Interviewer: The target is a DUF6950 domain-containing protein from Burkholderiales, possibly just one domain of it: MLLPDYIAAHLDKPFEYGRLDCVLFVANWIKHKTGIDYLDGLPHWASERRALRIVKDMGGLEVAMDGRFERIHPNLAQDGHIALRRGGLMLFSGPHIVGPGLEQLEFVDRMEAECAWCF

The starting nanobody, numbered sequentially along its chain, is: QVQLVESGGGLVQAGGSLRLSCAASRRTAEIVAIAWFRQAPGKEREFVAKIIWGIGRTTYGDSVKGRFTISRDNAEYLVYLQMDSLKPEDTAVYYCAAQKTYSRDNSPEEYDYWGQGTQVTVSS

Structure prediction before any mutation:
């Protein structure tokens, strides 16, 4: 599945912990591209509180990502690479980073990425 | 600041075709999606078609599905509306509009930048 098709499939899907959140959005993309399920072995979650506890137990998203993927400068990130912004994971897509919003996907200027990883 | 300029409007007989163009002045990060709207006299602005710039996904209003095609030029900041099988009820001023913040809602309030419009007149 190409990145534009993946983004299109999620355009109008609401944010919901355990069904479509920033971790699931990114992890499912990586699974499509590599066949590797980085959620395998993690506890299930269906609430904000549970999700935040799991992330905290991993040392935060930045630490979790550093332990799994190669960090790169955000300016060097290519389409499909991973961004961190305001405590949420997003995907690079052209001039934007893209991730789940409340009612639909949120498109944000890629310059707002705080960290980036490749895989 | 993004500026949008429409062209290609004119007079055409029913059953005919017309292609509208929308030129954006700059900055792809300021534009997530471009849409066409139209306004006939005495009516509210009506959503016609939308393209999400980076991914090429399109959406159409019910009244134009199968007759109109929105597309973009990959090399330029251009969006086209190909209008086939035109009917007198397609007569309107056609506006190009752009979303800076993505929204599935296609009401005019969800669009941040607007062109000045181009007249399309379909004679019977």
């Amino acid at each position: 599945m190409l990145l534009p098709d993946y983004i299109a499939a999620h355009l109008d899907k609401p944010f919901e912990y355990g069904r479509l959140d920033c971790v699931l959005f990114v992890a499912n993309w990586i699974k499509h591209k590599t066949g590797i399920d980085y959620l395998d072995g993690l506890p299930h979650w269906a609430s904000e509180r549970r999700a935040l506890r799991i992330v905290k137990d991993m040392g935060g998203l930045e630490v979790a990502m550093d332990g799994r993927f190669e960090r790169i400068h955000p300016n060097l990130a290519q389409d499909g690479h991973i961004a961190l912004r305001r405590g949420g994971l997003m995907l690079f897509s052209g001039p934007h980073i893209v991730g789940p919003g409340l009612e639909q996907l949120e498109f944000v200027d890629r310059m707002e990425a705080e960290c980036a990883w490749c895989f | 600041q993004v500026q949008l300029v429409e062209s290609g409007g004119g007079l055409v007989q029913a059953g005919g075709s017309l292609r509208l163009s929308c030129a954006a002045s700059r900055r792809t990060a300021e534009i997530v999606a471009i849409a066409w709207f139209r306004q006939a006299p005495g009516k509210e602005r009506e959503f016609v078609a939308k393209i999400i710039w980076g991914i090429g996904r399109t959406t159409y209003g019910d009244s134009v599905k199968g007759r109109f095609t929105i597309s973009r030029d990959n090399a330029e900041y251009l969006v086209y509306l190909q209008m086939d099988s035109l009917k007198p009820e397609d007569t309107a001023v056609y506006y190009c509009a752009a979303q800076k913040t993505y929204s599935r809602d296609n009401s005019p309030e969800e669009y941040d930048y607007w062109g000045q419009g181009t007249q399309v007149t379909v004679s019977s």

Designer: Every structure and binding effect here comes from computation, not measurement.

Interviewer: Where does R27G+V32I+R57Q stand relative to the starting design?

Designer: Behind it in predicted binding, with no reliable pose, so the start remains the current lead. There, Val32 in CDR1 rests against target His96 and Phe107, Arg57 in CDR2 lies on target Leu11, and Arg27 has no lasting contact. No single mutation can be blamed.

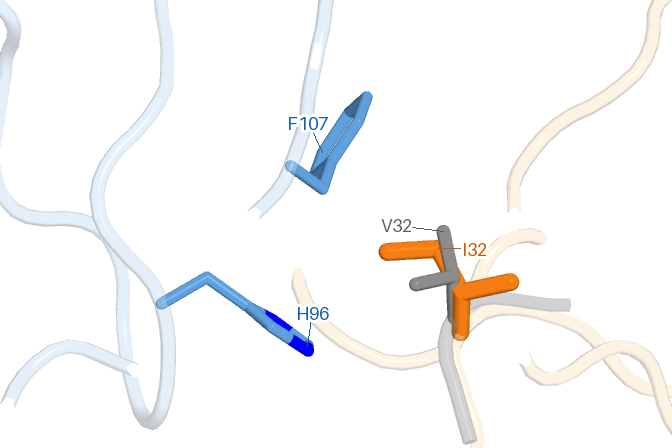
V32I beside target His96 and Phe107, with the old side chain gray, the new one orange and target residues blue. Here and below, any dashes link polar atoms that lie close in one sampled model; the text goes by what most predictions agree on, which may be fewer bonds.

Interviewer: Could I31Y+G54Y+D105G boost affinity?

Designer: Yes, a gain is predicted, and this becomes the current lead. Gly54 in CDR2 had no stable contact; Tyr54 covers target Asp79, Ser93, Gly94 and Pro95 and hydrogen-bonds to Asp79. In CDR1, position 31 goes from grazing target His96 to a backbone hydrogen bond with it. Position 105 stays out of contact, and binder Ile55 loses target Ala8 and Leu11. The added ring plausibly helps, though this step doesn't isolate it.

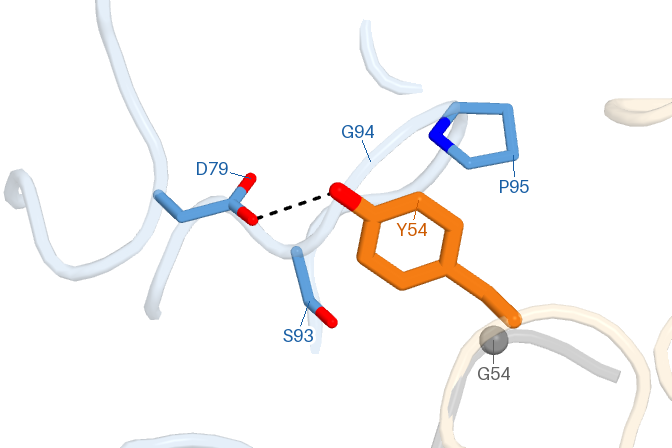
G54Y with target Asp79, Ser93, Gly94 and Pro95.

Interviewer: Would A29N+I52L+Y54K compromise the nanobody's hold?

Designer: Yes, severely, by prediction, and no credible pose emerges. In the current lead, Ala29 makes a backbone hydrogen bond to target His96 and touches Asp109, while Ile52 meets target Leu11. Lysine might suit the target's acidic Asp79, but it lacks the flat face of Tyr54.

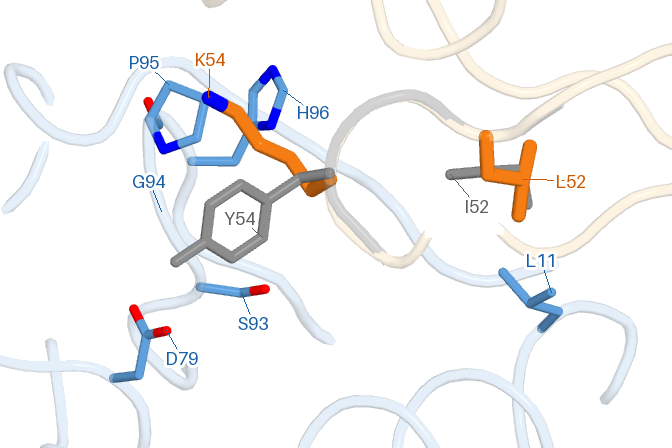
Y54K+I52L laid onto the earlier pose, near target Leu11, Asp79 and Pro95.

Interviewer: Would Y102F be worth keeping?

Designer: No, predicted binding declines sharply, and the pose becomes uncertain. Tyr102 in CDR3 packs against target Leu11, Gln104 and Phe107 and hydrogen-bonds to Asp12. Phenylalanine removes only the hydroxyl, so that group seems important in this design.

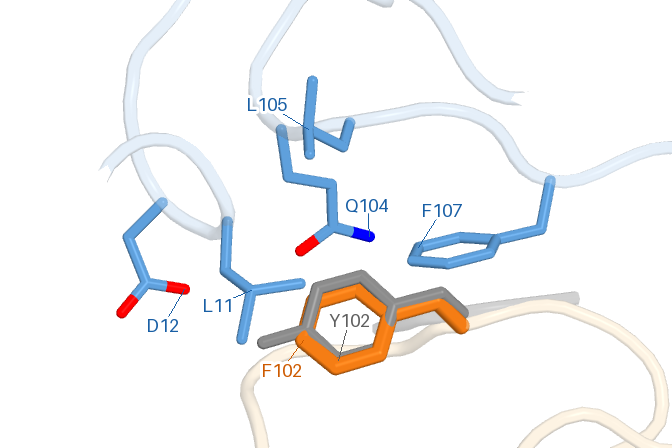
Y102F among target Leu11, Asp12, Gln104 and Phe107.

Interviewer: After S103N, does the nanobody bind more or less tightly?

Designer: More tightly, the prediction says, making this the current lead. Both side chains only brush target Gln104 from CDR3. Elsewhere, binder Ile55 regains target Ala8, but the contacts don't really explain the gain.

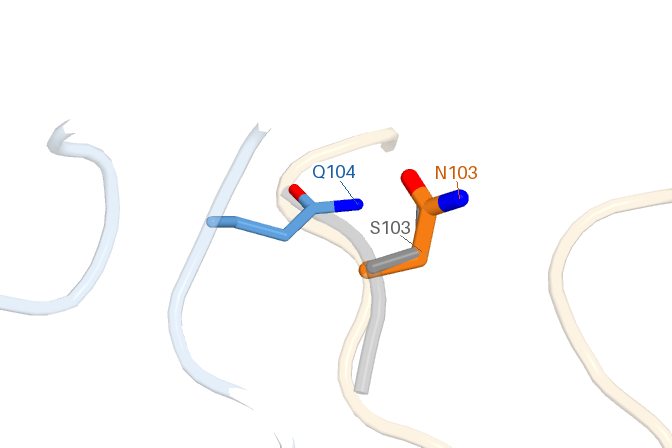
S103N beside target Gln104.

Interviewer: What does I55L+N103Y do to the strength of the complex?

Designer: It is expected to weaken it greatly, leaving no dependable pose. Ile55 in CDR2 was resting on Pro4, Ile7 and Ala8 of a target helix, and Asn103 was skimming target Gln104. Either the changed branching or the added bulk could be responsible.

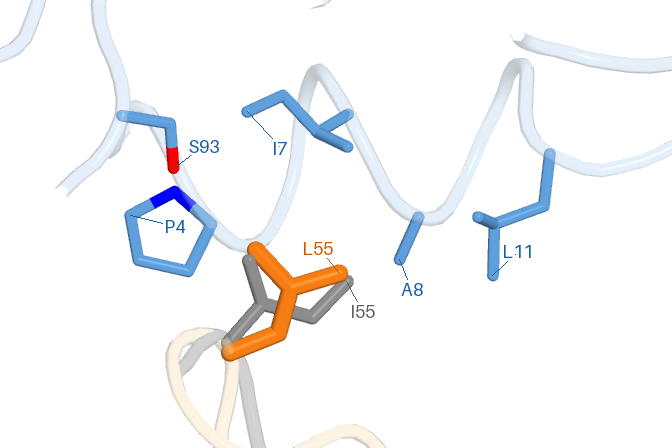
I55L near target Pro4, Ile7 and Ala8.

Interviewer: Where does I55L alone stand?

Designer: Behind the current lead in predicted binding. Leucine keeps target Pro4 and Ile7 but loses Ala8. In CDR1, Thr28 leaves target Pro95 and Tyr31 loses its bond to target His96. Isoleucine's branching may seat the whole nanobody better. The larger drop in the previous step suggests Tyr103 added harm there.

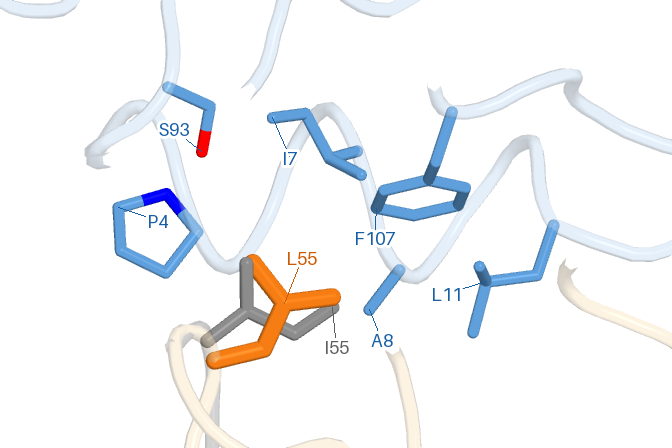
I55L with target Pro4, Ile7, Ala8 and Leu11.

Interviewer: Could R57Y+R104T raise affinity?

Designer: Yes, it is predicted to, and both mutations enter the current lead. Arg57 touched only target Leu11; Tyr57 also covers Ala8, a nonpolar surface suited to a ring. In CDR3, Thr104 gives up arginine's salt bridge with target Asp12 but still touches that residue, keeps the backbone bond to target Gln104 and adds a second hydrogen bond there. Binder Tyr102 also loses its bond to Asp12, so neither polar link to Asp12 appears essential in this setting.

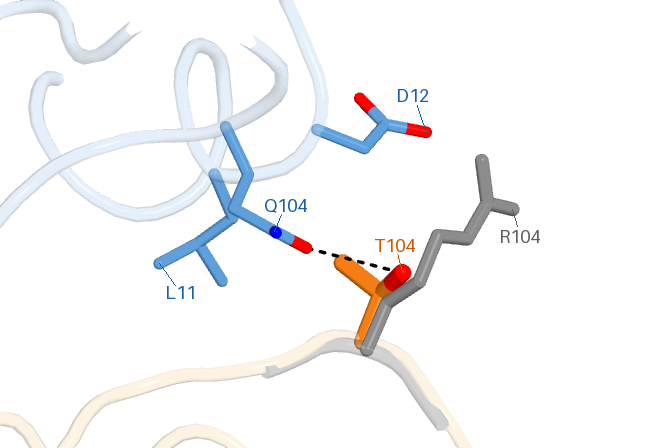
R104T with target Leu11, Asp12 and Gln104.

Interviewer: Would Y102L loosen the hold?

Designer: Yes, the modelled hold is weaker. Tyrosine spans target Leu11, Gln104 and Phe107, whereas leucine meets only Phe107. Being hydrophobic is apparently not enough without the reach.

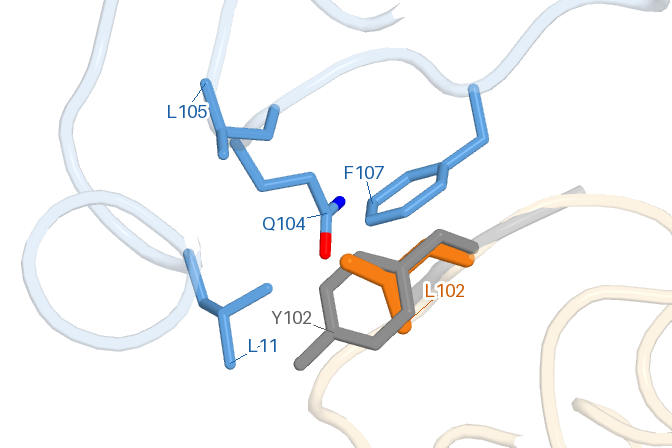
Y102L among target Leu11, Gln104 and Phe107.

Interviewer: If A29G+Y57F+T104N were adopted, would it be worth keeping?

Designer: No, computed binding declines. Gly29 retains the backbone bond to target His96, and Phe57 still covers target Ala8 and Leu11. Asn104 keeps the Asp12 contact and the backbone bond to target Gln104, but loses the second bond. That may be the cost, though the mutations aren't separated. Binder Tyr102 regains its bond to target Asp12 without rescuing the variant.

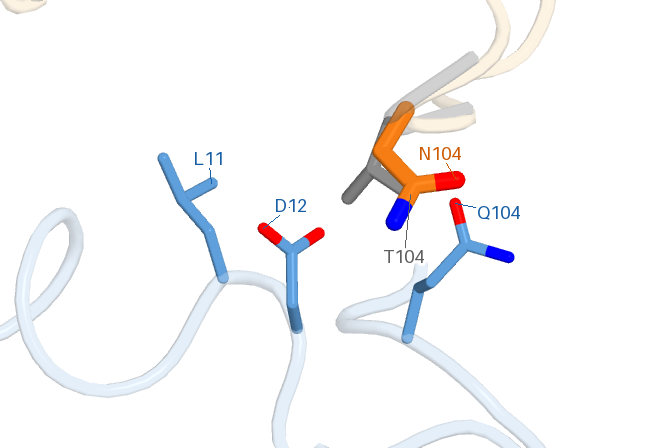
T104N with target Leu11, Asp12 and Gln104.

Interviewer: With Y54F, is binding tighter or looser?

Designer: Looser, as predicted for this variant. The ring still lies across target Asp79, Ser93, Gly94 and Pro95, but the hydrogen bond to Asp79 disappears. This single mutation suggests that the hydroxyl contributes beyond the ring's packing.

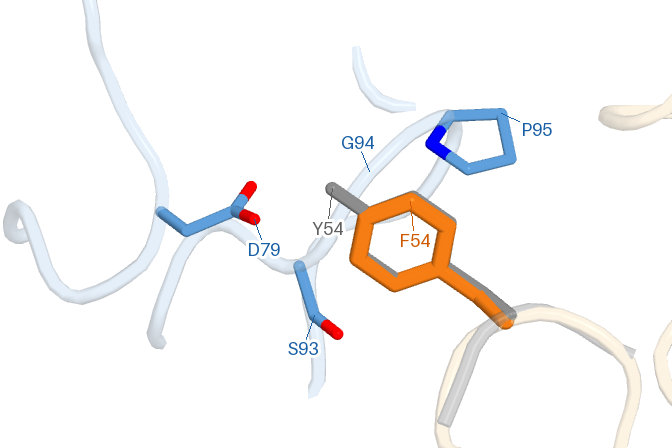
Y54F against target Asp79, Ser93, Gly94 and Pro95.

Interviewer: What does Y54A+Y57K+Y102K do to the complex?

Designer: It brings a steep predicted weakening, with no trustworthy pose. Three rings go at once, from the target's Asp79 patch, its Ala8 and Leu11, and the area around Phe107. Alanine is probably too small, and charged lysines are poor partners for largely nonpolar surfaces.

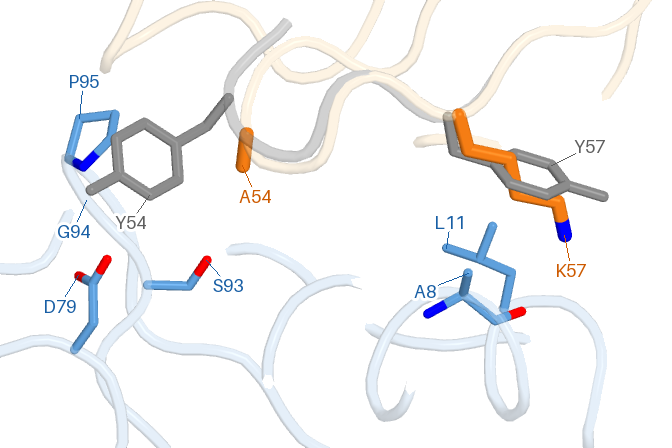
Y54A+Y57K laid onto the earlier pose, near target Ala8, Leu11, Asp79 and Pro95.

Interviewer: How does V32S+Y57W+T104H compare with the current lead?

Designer: Far behind in predicted binding, and it can't be placed with confidence. Serine puts a polar group where Val32 met target Phe107. Tryptophan adds bulk at the target helix, and histidine replaces the compact threonine bonded to target Gln104. Any of these could hurt.

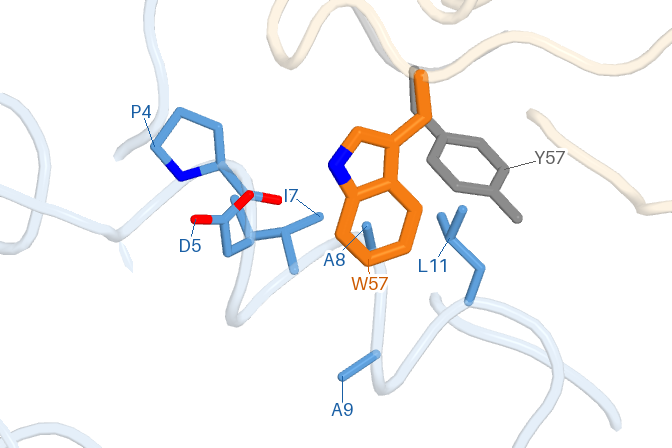
Y57W laid onto the earlier pose, near target Pro4, Ala8 and Leu11.

Interviewer: Could Y54F+Y102V improve affinity?

Designer: No, a large fall is expected. Phe54 now touches only target Pro95, which binder Thr28 loses. Val102 keeps target Phe107 and makes a backbone bond to Gln104, but no longer packs against Leu11 or Gln104. The drop exceeds that of Y54F alone, consistent with position 102 needing a large side chain.

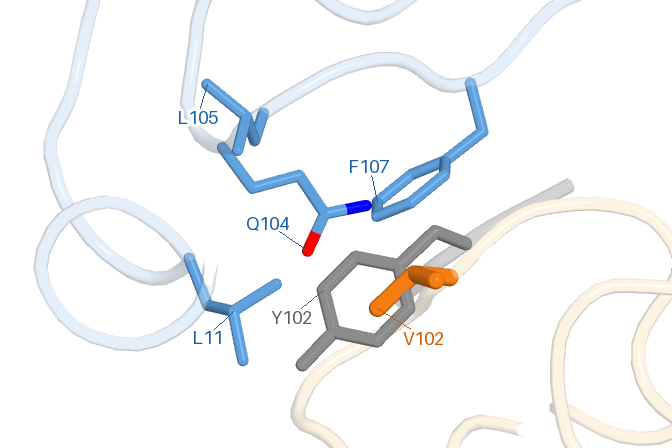
Y102V among target Leu11, Gln104 and Phe107.

Interviewer: Would T104E compromise the hold?

Designer: Yes, heavily, in the prediction. Glutamate brings a negative charge close to target Asp12, so repulsion is a likely cause. It keeps the backbone bond to target Gln104 but loses threonine's additional one. Farther off, binder Tyr31 loses its bond to target His96, and binder Ile52 leaves target Leu11.

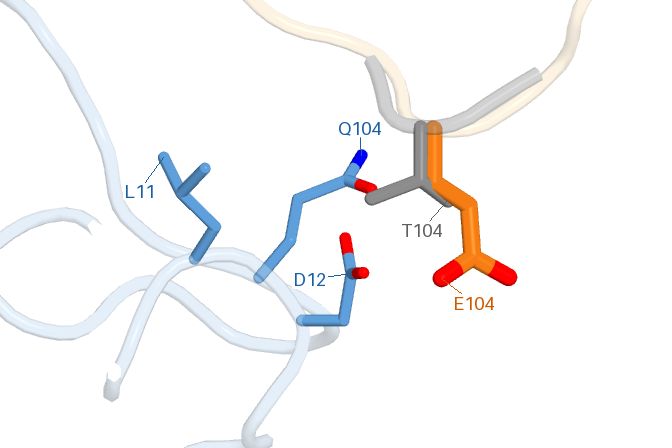
T104E with target Leu11, Asp12 and Gln104.

Interviewer: Would V32I+I52F+Y102V be worth adopting?

Designer: No, predicted binding drops a long way. Ile32 and Phe52 keep their respective target partners, Phe107 and Leu11. Val102 touches target Glu106 and Phe107 but gives up Leu11 and Gln104. CDR1 loses its Pro95 contact and both backbone bonds to target His96, suggesting that the mutations together unseat that loop.

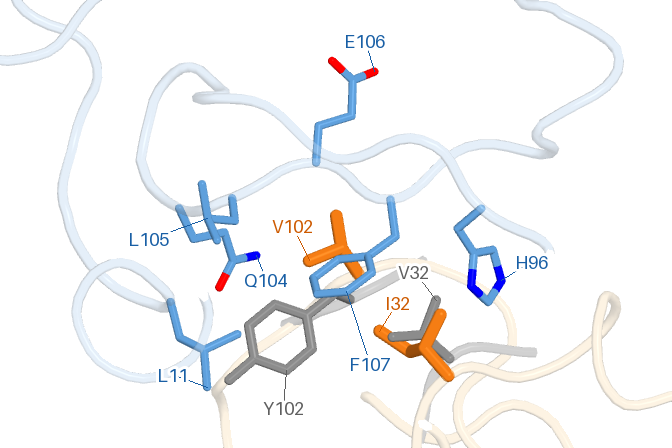
Y102V+V32I near target Leu11, His96, Glu106 and Phe107.

Interviewer: Which design comes out best overall?

Designer: The one carrying I31Y+G54Y+R57Y+S103N+R104T+D105G. It has a confidently modelled interface and is predicted to bind far better than the start: QVQLVESGGGLVQAGGSLRLSCAASRRTAEYVAIAWFRQAPGKEREFVAKIIWYIGYTTYGDSVKGRFTISRDNAEYLVYLQMDSLKPEDTAVYYCAAQKTYNTGNSPEEYDYWGQGTQVTVSS

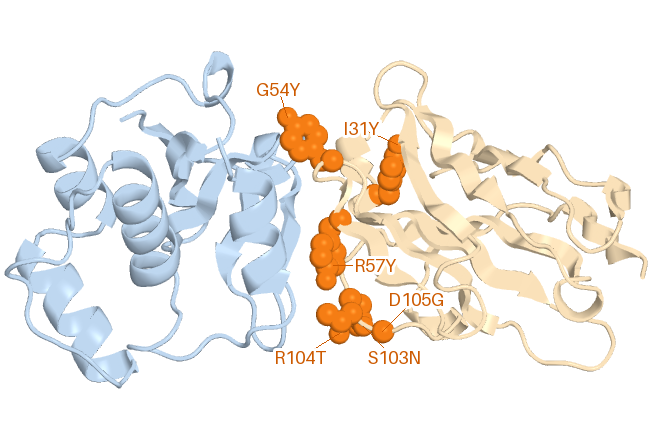
The final complex, target pale blue and binder pale orange, with side chains that differ from the start as orange spheres.

Interviewer: So what does this target want from a binder?

Designer: The predictions favor nonpolar cover for its helix from CDR2: Ile55 on Pro4 and Ile7, Ile52 on Leu11, and Tyr57 on Ala8 and Leu11. They favor tyrosine at binder position 54, with its ring over target Ser93 to Pro95 and a hydrogen bond to Asp79, and another at 102, spanning target Leu11, Gln104 and Phe107.

In CDR3, they also prefer asparagine at 103, for unclear reasons, and a small, neutral threonine at 104 that bonds to target Gln104. In CDR1, the favored arrangement has Thr28 on target Pro95, Val32 on target Phe107, and backbone bonds from positions 29 and 31 to target His96.

They disfavor a negative charge beside target Asp12, smaller side chains at binder position 102, and even conservative swaps such as leucine at 55 or phenylalanine at 54 or 102.